Client: The target is an acyl carrier protein from a Porticoccaceae bacterium, and the binder is an antibody Fv, numbered sequentially along each chain.

Target: MDDSNQSAVEKTVREFIGKNPAVKSNHVEMDMSLKDLNIDSLEKLSIGMDLEDEYSIEFTDEEIEEFATVSDVVTAVETALTAKTEAQVASTPPQQSQHKTSGTNHSI

Starting design: VH: QVQLQQSAAELARPGASVKMSCKASGYTGTNVLMHWIKQRPGQGLEWIGYIRESNGRTEYNQKFRDKTTLTADKSSSTAYMQLSSLTSEDSAVYYCARWVVGSSGPLYWGQGTLVTVSA VL: QAVVTQESALTTSPGETVTLTCRSSTGIVEDGKYANWVQEKPDHLFTGLIGGGGNRIPGVPARFSGSLIGDKAALTITGAQTEDEAIYFCALIHSLRLVFGGGTKLTVL

A model of the two together, with the target as the first chain:
Amino acid sequence: MDDSNQSAVEKTVREFIGKNPAVKSNHVEMDMSLKDLNIDSLEKLSIGMDLEDEYSIEFTDEEIEEFATVSDVVTAVETALTAKTEAQVASTPPQQSQHKTSGTNHSI
Amino acid sequence: QVQLQQSAAELARPGASVKMSCKASGYTGTNVLMHWIKQRPGQGLEWIGYIRESNGRTEYNQKFRDKTTLTADKSSSTAYMQLSSLTSEDSAVYYCARWVVGSSGPLYWGQGTLVTVSA
Amino acid sequence: QAVVTQESALTTSPGETVTLTCRSSTGIVEDGKYANWVQEKPDHLFTGLIGGGGNRIPGVPARFSGSLIGDKAALTITGAQTEDEAIYFCALIHSLRLVFGGGTKLTVL
């Protein structure tokens, strides 16, 4: 296990998977199959919901059903975080130049 | 131990709406879904939908999507189901069932709320 | 949409072992290799028995167990008692949705 070279998302996902009571392995690697870790559809839902709460993201039921490997889960979290950030940027008004004709500010 | 207390029986006229409640007490945990189930007399169980307690996300059986609205109040640990545009087909007992998602997550059932729709 | 099928009725005797089954129309019960089993007694008294993963709800007698048998979910009552006479529903979980079987009426004579 090489925790020193993992992204923060990879580390968190491996931890959340590894602490699931159904998991029979002492370590979780990115290429491992969830099925081989004894993670069936019910455990996938539980892990997915834990990650949704941790990162304030949403997965569809279909996305969770499609999780097959540990890396799939990491990719799904990373994709959802990117989409969340892009949605927040898109809703931010374009920056405008300030004009200081009155001298004080006022609110924007 | 988790206990679910559902609101009292409802008597309503066709076309009206009713809103029932399901209050949870005891250990609540995380990743909790409150399911709602319909049982008409002499018939089996129909799943209506769920609400996720942590974020209010809902899923509905398509049959009930235009009939029902699920909501929750986290501060009171209470889930609600509203039935709209009532007809005699809506006369049934309605159960809430609380589920902590996971491999060992049992369903805990409420005692049911009887809804009677009559002219 | 999946259809969940249960035996309509079974008869057993006190002390006997009986197994109720629950099958999905979509094939193997792999997404819910665990079924939720509930008992209905008169006046719509519903009591959860077995949750996902085969775990008994607190207070449920040890004679009740959940398992998979082939492509079916199973509820086994080892040493049936007269008070076990009831209707038993299974619920299969698919994408967090519940799909109920039609219920099995168990008679204990």

How does it sit?

Consultant: All structures and binding outcomes here are computed, not measured. Heavy-chain Trp99 and Val101 (CDR-H3) cover the target's helical Leu42, Leu45 and Met49. Heavy-chain Arg52 and Arg57 (CDR-H2) form salt bridges with target Glu52, the former also with Asp53. Light-chain Ser95 and Leu96 (CDR-L3) rest against target Asp61 and Leu45, respectively.

Client: What about heavy-chain Val32→Tyr (CDR-H1) / light-chain Gly32→Asp (CDR-L1)? Neither original residue keeps a target contact.

Consultant: The pair is predicted to be deleterious. The tyrosine only grazes target Met49 and the aspartate finds no partner. The binder shifts, losing heavy-chain Ser103's hydrogen bond to target Glu43, which may explain the cost.

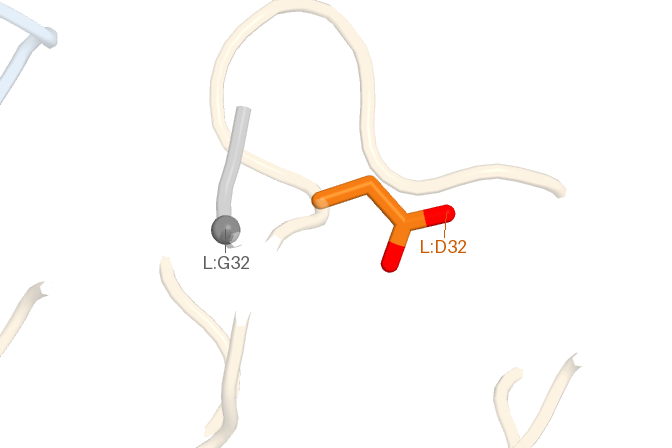
Light-chain Gly32→Asp, with old side chains gray, new ones orange and target residues blue, though none is near enough to draw here. In every panel, a dashed line is a polar contact in that particular model; the text follows the consensus of the predictions, so the two can differ.

Client: And heavy-chain Arg52→Asn / light-chain Ser95→Phe? The arginine holds target Met49, Glu52 and Asp53; the serine touches Asp61.

Consultant: This is predicted to be strongly deleterious. No reliable binding arrangement emerges. Losing the salt bridges could matter in this design, but the edits cannot be separated.

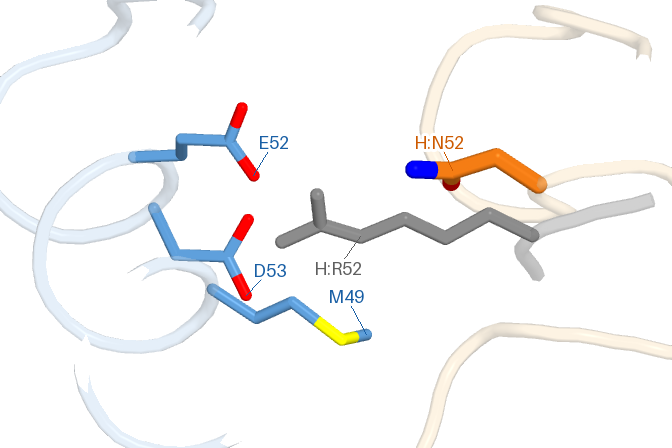
Heavy-chain Arg52→Asn, overlaid on the baseline pose beside target Met49, Glu52 and Asp53.

Client: Take heavy-chain Asn31→Leu / light-chain Tyr34→Pro / light-chain Leu96→Thr. The CDR-H1 asparagine hydrogen-bonds to target Ser46 and Asp50, the CDR-L1 tyrosine brushes Leu42, and the leucine meets Leu45.

Consultant: The round is predicted to be deleterious, and placement becomes uncertain. Leucine cannot make asparagine's side-chain hydrogen bonds, and proline might distort its loop.

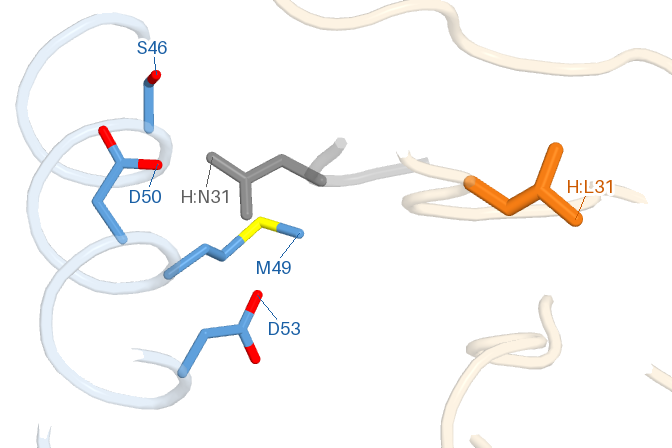
Heavy-chain Asn31→Leu, overlaid on the baseline pose near target Ser46, Met49, Asp50 and Asp53.

Client: How about heavy-chain Trp99→Phe / heavy-chain Pro106→Lys / light-chain Lys33→Asn? The tryptophan covers target Leu42, the CDR-H3 proline has no partner, and the CDR-L1 lysine skims Asn38 and Asp40.

Consultant: Together they are predicted to be deleterious. No replacement holds a contact, and heavy-chain Ser103 loses its bonds to target Glu43. The smaller ring may fall short of Leu42.

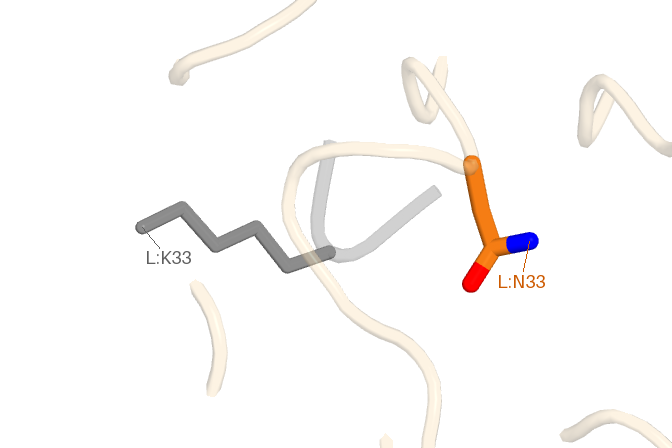
Light-chain Lys33→Asn, with the old binder overlaid on the new pose and no target residue close enough to draw.

Client: Suppose heavy-chain Arg52→Asn / heavy-chain Gly102→Asp. The arginine pairs with target Glu52 and Asp53; the CDR-H3 glycine grazes Leu42, Glu43 and Ser46.

Consultant: That is predicted to be strongly deleterious, with no dependable pose. Removing a positive charge while adding a negative one may be too much against this acidic surface.

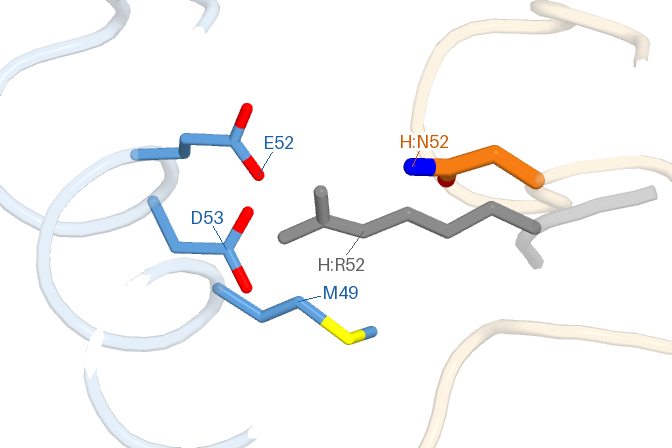
Heavy-chain Arg52→Asn, overlaid on the baseline pose by target Met49, Glu52 and Asp53.

Client: What of heavy-chain Gly105→Ser / light-chain Ser95→Phe / light-chain Leu96→Arg? The CDR-H3 glycine has no steady contact; the others touch target Asp61 and Leu45, respectively.

Consultant: This round is predicted to be strongly beneficial, and all three edits enter the baseline. The phenylalanine lies against target Ser41, Leu45, Asp61, Ile64 and Glu65. The arginine keeps Leu45, forms salt bridges with Glu52 and Asp61, and hydrogen-bonds to Phe59's backbone. The new serine finds no partner.

As the pose moves, light-chain Arg97 pairs with target Glu62, while heavy-chain Asn31 and Ser103 lose hydrogen bonds. Broader packing plus complementary charge probably explains the gain, though no edit is isolated.

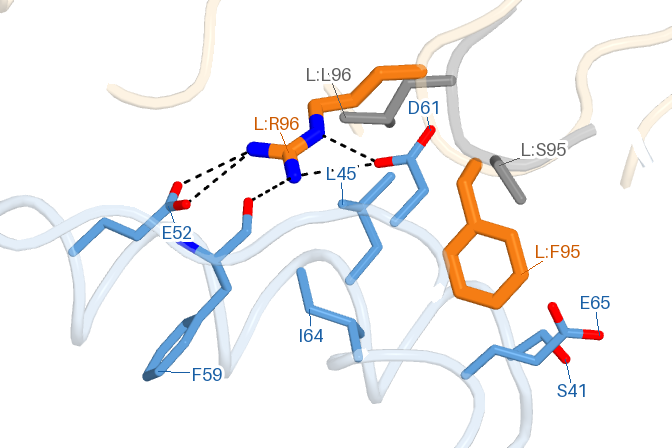
Light-chain Ser95→Phe / Leu96→Arg near target Leu45, Glu52, Asp61 and Ile64, with the old binder overlaid on the new pose.

Client: From there, heavy-chain Arg52→Tyr / light-chain Phe95→His? The arginine still pairs with target Glu52 and Asp53, and the phenylalanine spans Leu45 and Ile64.

Consultant: The combination is predicted to be strongly deleterious. Tyrosine keeps target Met49 and hydrogen-bonds to Asp53, but histidine retains only Asp61, and the bridge to Glu62 breaks. A smaller, polar ring may suit that partly hydrophobic patch poorly.

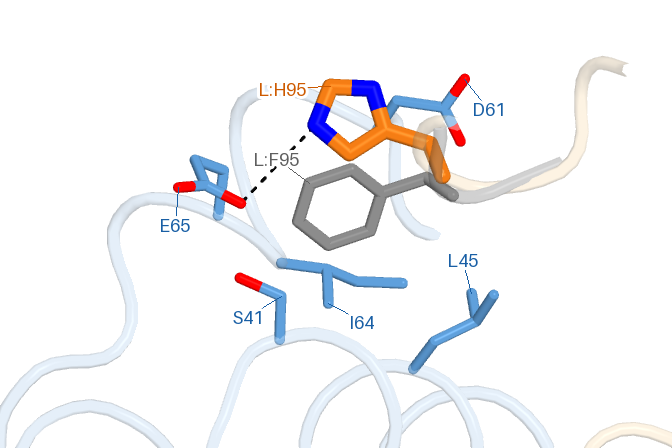
Light-chain Phe95→His with target Ser41, Leu45, Asp61, Ile64 and Glu65.

Client: Consider heavy-chain Leu33→Thr / light-chain Tyr34→Arg / light-chain Phe95→Leu. The CDR-H1 leucine grazes target Met49, the tyrosine now holds Ser41 and Leu42, and the phenylalanine covers its broad patch.

Consultant: These are predicted to be deleterious. Threonine still grazes target Met49 and arginine keeps Ser41 and Leu42, but the new leucine reaches only Asp61. Lost packing and a broken bridge to Glu62 may outweigh the heavy-chain hydrogen bonds gained.

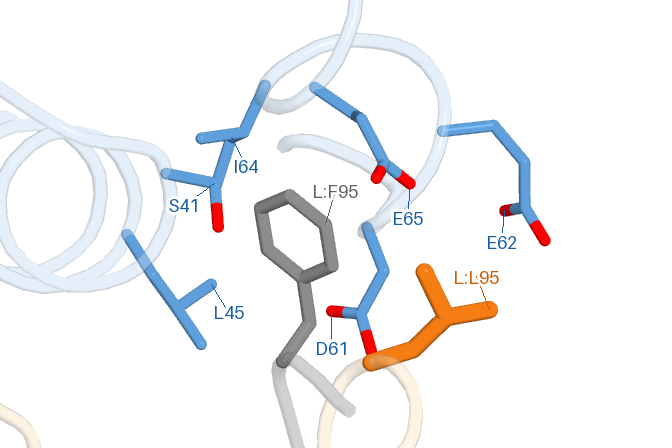
Light-chain Phe95→Leu beside target Leu45, Asp61, Ile64 and Glu65.

Client: And heavy-chain Arg52→Ser / heavy-chain Arg57→Ser / light-chain Arg96→Gly? All three arginines pair with target Glu52, and the last two also bond to Phe59's backbone.

Consultant: The effect is predicted to be strongly deleterious. The binder has no trustworthy placement, plausibly because so much charge complementarity disappears at once.

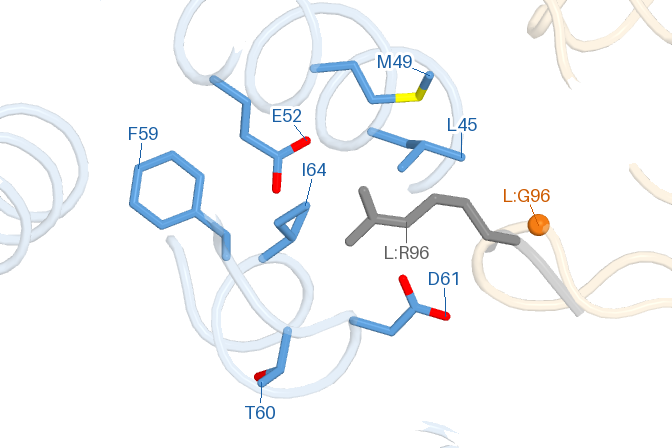
Light-chain Arg96→Gly, overlaid on the baseline pose near target Leu45, Glu52, Phe59 and Asp61.

Client: How does heavy-chain Arg52→Asp / light-chain Glu30→Tyr fare? The arginine has its two salt bridges; the CDR-L1 glutamate brushes target Ser41.

Consultant: It is predicted to be neutral, so the baseline stays. Aspartate merely skims target Met49, tyrosine has no partner, and heavy-chain Ser54 bonds to Asp53. With light-chain Arg96 also serving target Glu52, heavy-chain Arg52 may have become dispensable.

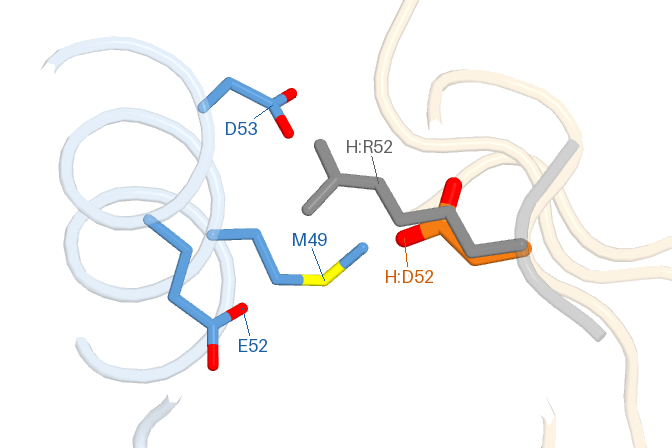
Heavy-chain Arg52→Asp with target Met49, Glu52 and Asp53.

Client: What about heavy-chain Glu59→Asn / light-chain Arg96→His? The CDR-H2 glutamate sits near like-charged target Asp61, while the arginine pairs with Asp61 and Glu52.

Consultant: This one is predicted to be strongly deleterious. Asparagine hydrogen-bonds to target Asp61, but histidine only rests against Leu45 and Asp61, and light-chain Phe95 loses packing. Relieving repulsion apparently cannot make up for arginine's reach and charge.

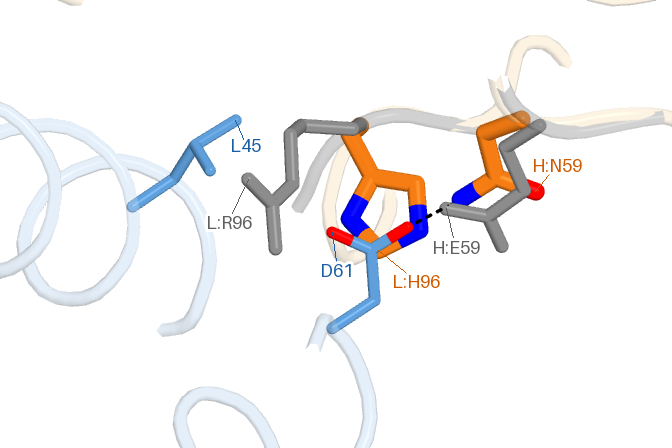
Light-chain Arg96→His / heavy-chain Glu59→Asn by target Leu45 and Asp61, with the old binder overlaid on the new pose.

Client: Take heavy-chain Arg52→Asn / light-chain Lys33→Asp / light-chain Phe95→Leu. The arginine pairs with target Glu52 and Asp53, the lysine now with Asp40, and the phenylalanine spans Leu45 and Ile64.

Consultant: The set is predicted to be neutral and is not kept. Both charged positions lose their bridges, but this time leucine reaches target Leu45, Asp61 and Glu65, and light-chain His94 bonds to Glu65. An aliphatic side chain can apparently serve if it stays packed.

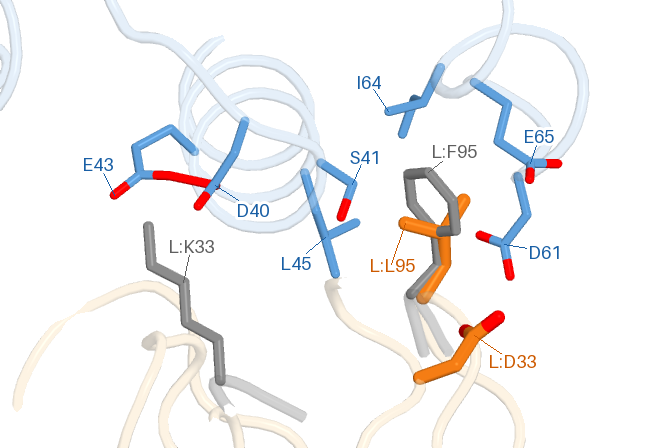
Light-chain Phe95→Leu / Lys33→Asp near target Asp40, Leu45, Asp61 and Glu65.

Client: And heavy-chain Arg57→Lys / light-chain Arg97→Tyr? The first arginine contacts target Glu52, Glu58 and Phe59; the second, in CDR-L3, pairs with Glu62.

Consultant: Again the result is predicted to be neutral, leaving the baseline unchanged. Lysine pairs with target Glu58, tyrosine finds nothing, and light-chain Arg96 lets go of Glu52 and Phe59. New heavy-chain hydrogen bonds to target Glu43, Ser46 and Asp53 may compensate.

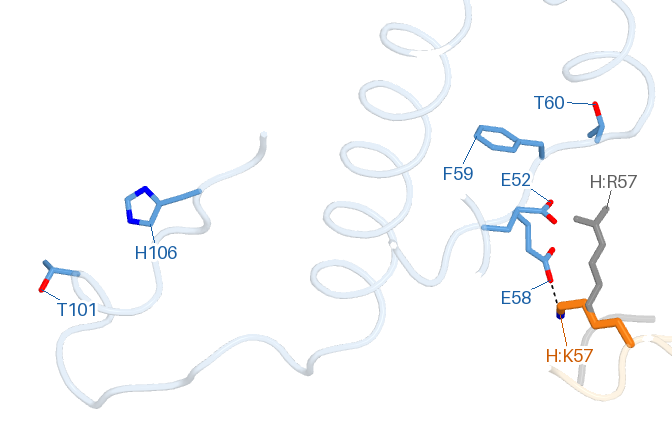
Heavy-chain Arg57→Lys with target Glu52, Glu58, Phe59 and Thr60.

Client: What of heavy-chain Asn55→Asp / heavy-chain Gly56→Tyr / light-chain His94→Pro? In CDR-H2, the asparagine grazes target Asp53 and the glycine has no partner; the CDR-L3 histidine brushes Asp61 and Glu65.

Consultant: They are predicted to be deleterious. Aspartate sits near like-charged target Asp53, tyrosine adds no contact, and proline only skims Asp61. Light-chain Arg96 and Arg97 each lose an interaction, so both repulsion and a disturbed loop could contribute.

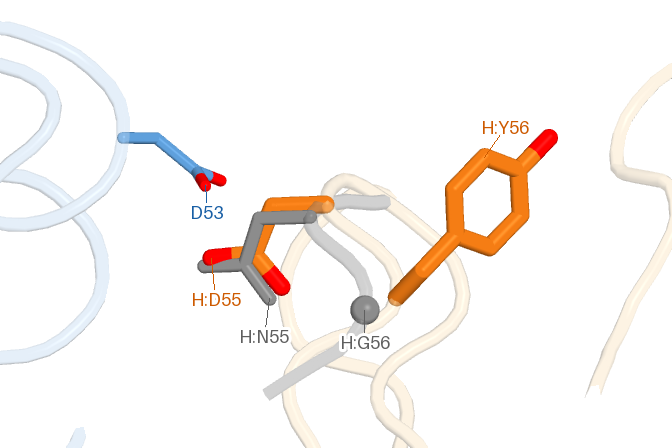
Heavy-chain Asn55→Asp / Gly56→Tyr beside target Asp53.

Client: How about heavy-chain Val100→Ile / Gly102→Asp, in CDR-H3? The valine has no steady contact, and the glycine grazes target Leu42.

Consultant: The pair is predicted to be beneficial and joins the baseline. Isoleucine has no target partner and aspartate only brushes Ser46, so the contacts do not explain the gain.

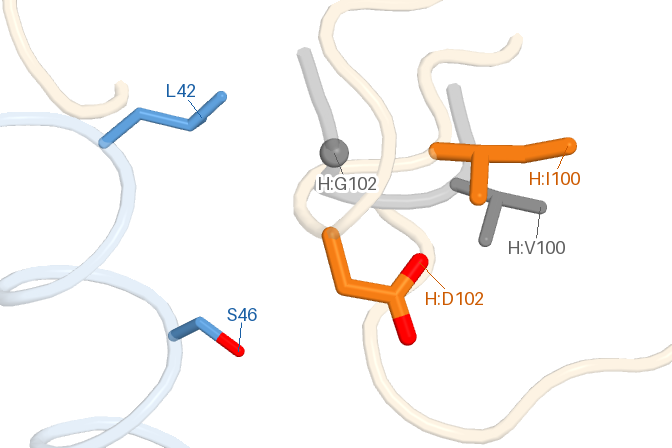
Heavy-chain Val100→Ile / Gly102→Asp near target Leu42 and Ser46.

Client: Which design is best overall?

Consultant: That one, with heavy-chain Val100→Ile / Gly102→Asp / Gly105→Ser and light-chain Ser95→Phe / Leu96→Arg. It is predicted to bind far better than the start, with a confidently modelled interface.

Final design: VH: QVQLQQSAAELARPGASVKMSCKASGYTGTNVLMHWIKQRPGQGLEWIGYIRESNGRTEYNQKFRDKTTLTADKSSSTAYMQLSSLTSEDSAVYYCARWIVDSSSPLYWGQGTLVTVSA VL: QAVVTQESALTTSPGETVTLTCRSSTGIVEDGKYANWVQEKPDHLFTGLIGGGGNRIPGVPARFSGSLIGDKAALTITGAQTEDEAIYFCALIHFRRLVFGGGTKLTVL

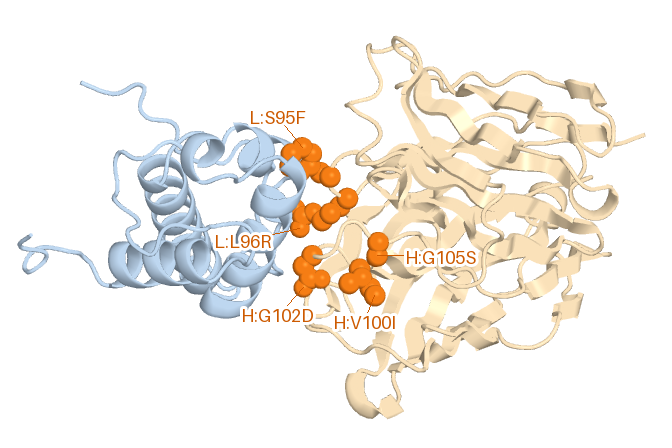
The final complex, with the target pale blue, the binder pale orange and changed side chains as orange spheres.

Client: So what does this target want?

Consultant: The predictions favor hydrophobic packing bordered by positive charge. Light-chain position 95 suits a large nonpolar side chain over target Leu45 and Ile64, and position 96 an arginine reaching Glu52 and Asp61. Heavy-chain Trp99 and Val101 cover target Leu42, Leu45 and Met49, while heavy-chain Asn31 supplies hydrogen bonds to Ser46 and Asp50.

Heavy-chain Arg52 and Arg57 and light-chain Lys33 and Arg97 meet further target carboxylates, though each is replaced in a neutral round. The predictions disfavor combinations that strip several arginines, put histidine at light-chain 95 or 96, or place an acid at heavy-chain 55 beside target Asp53. Every round combines edits, so these individual preferences remain inferences.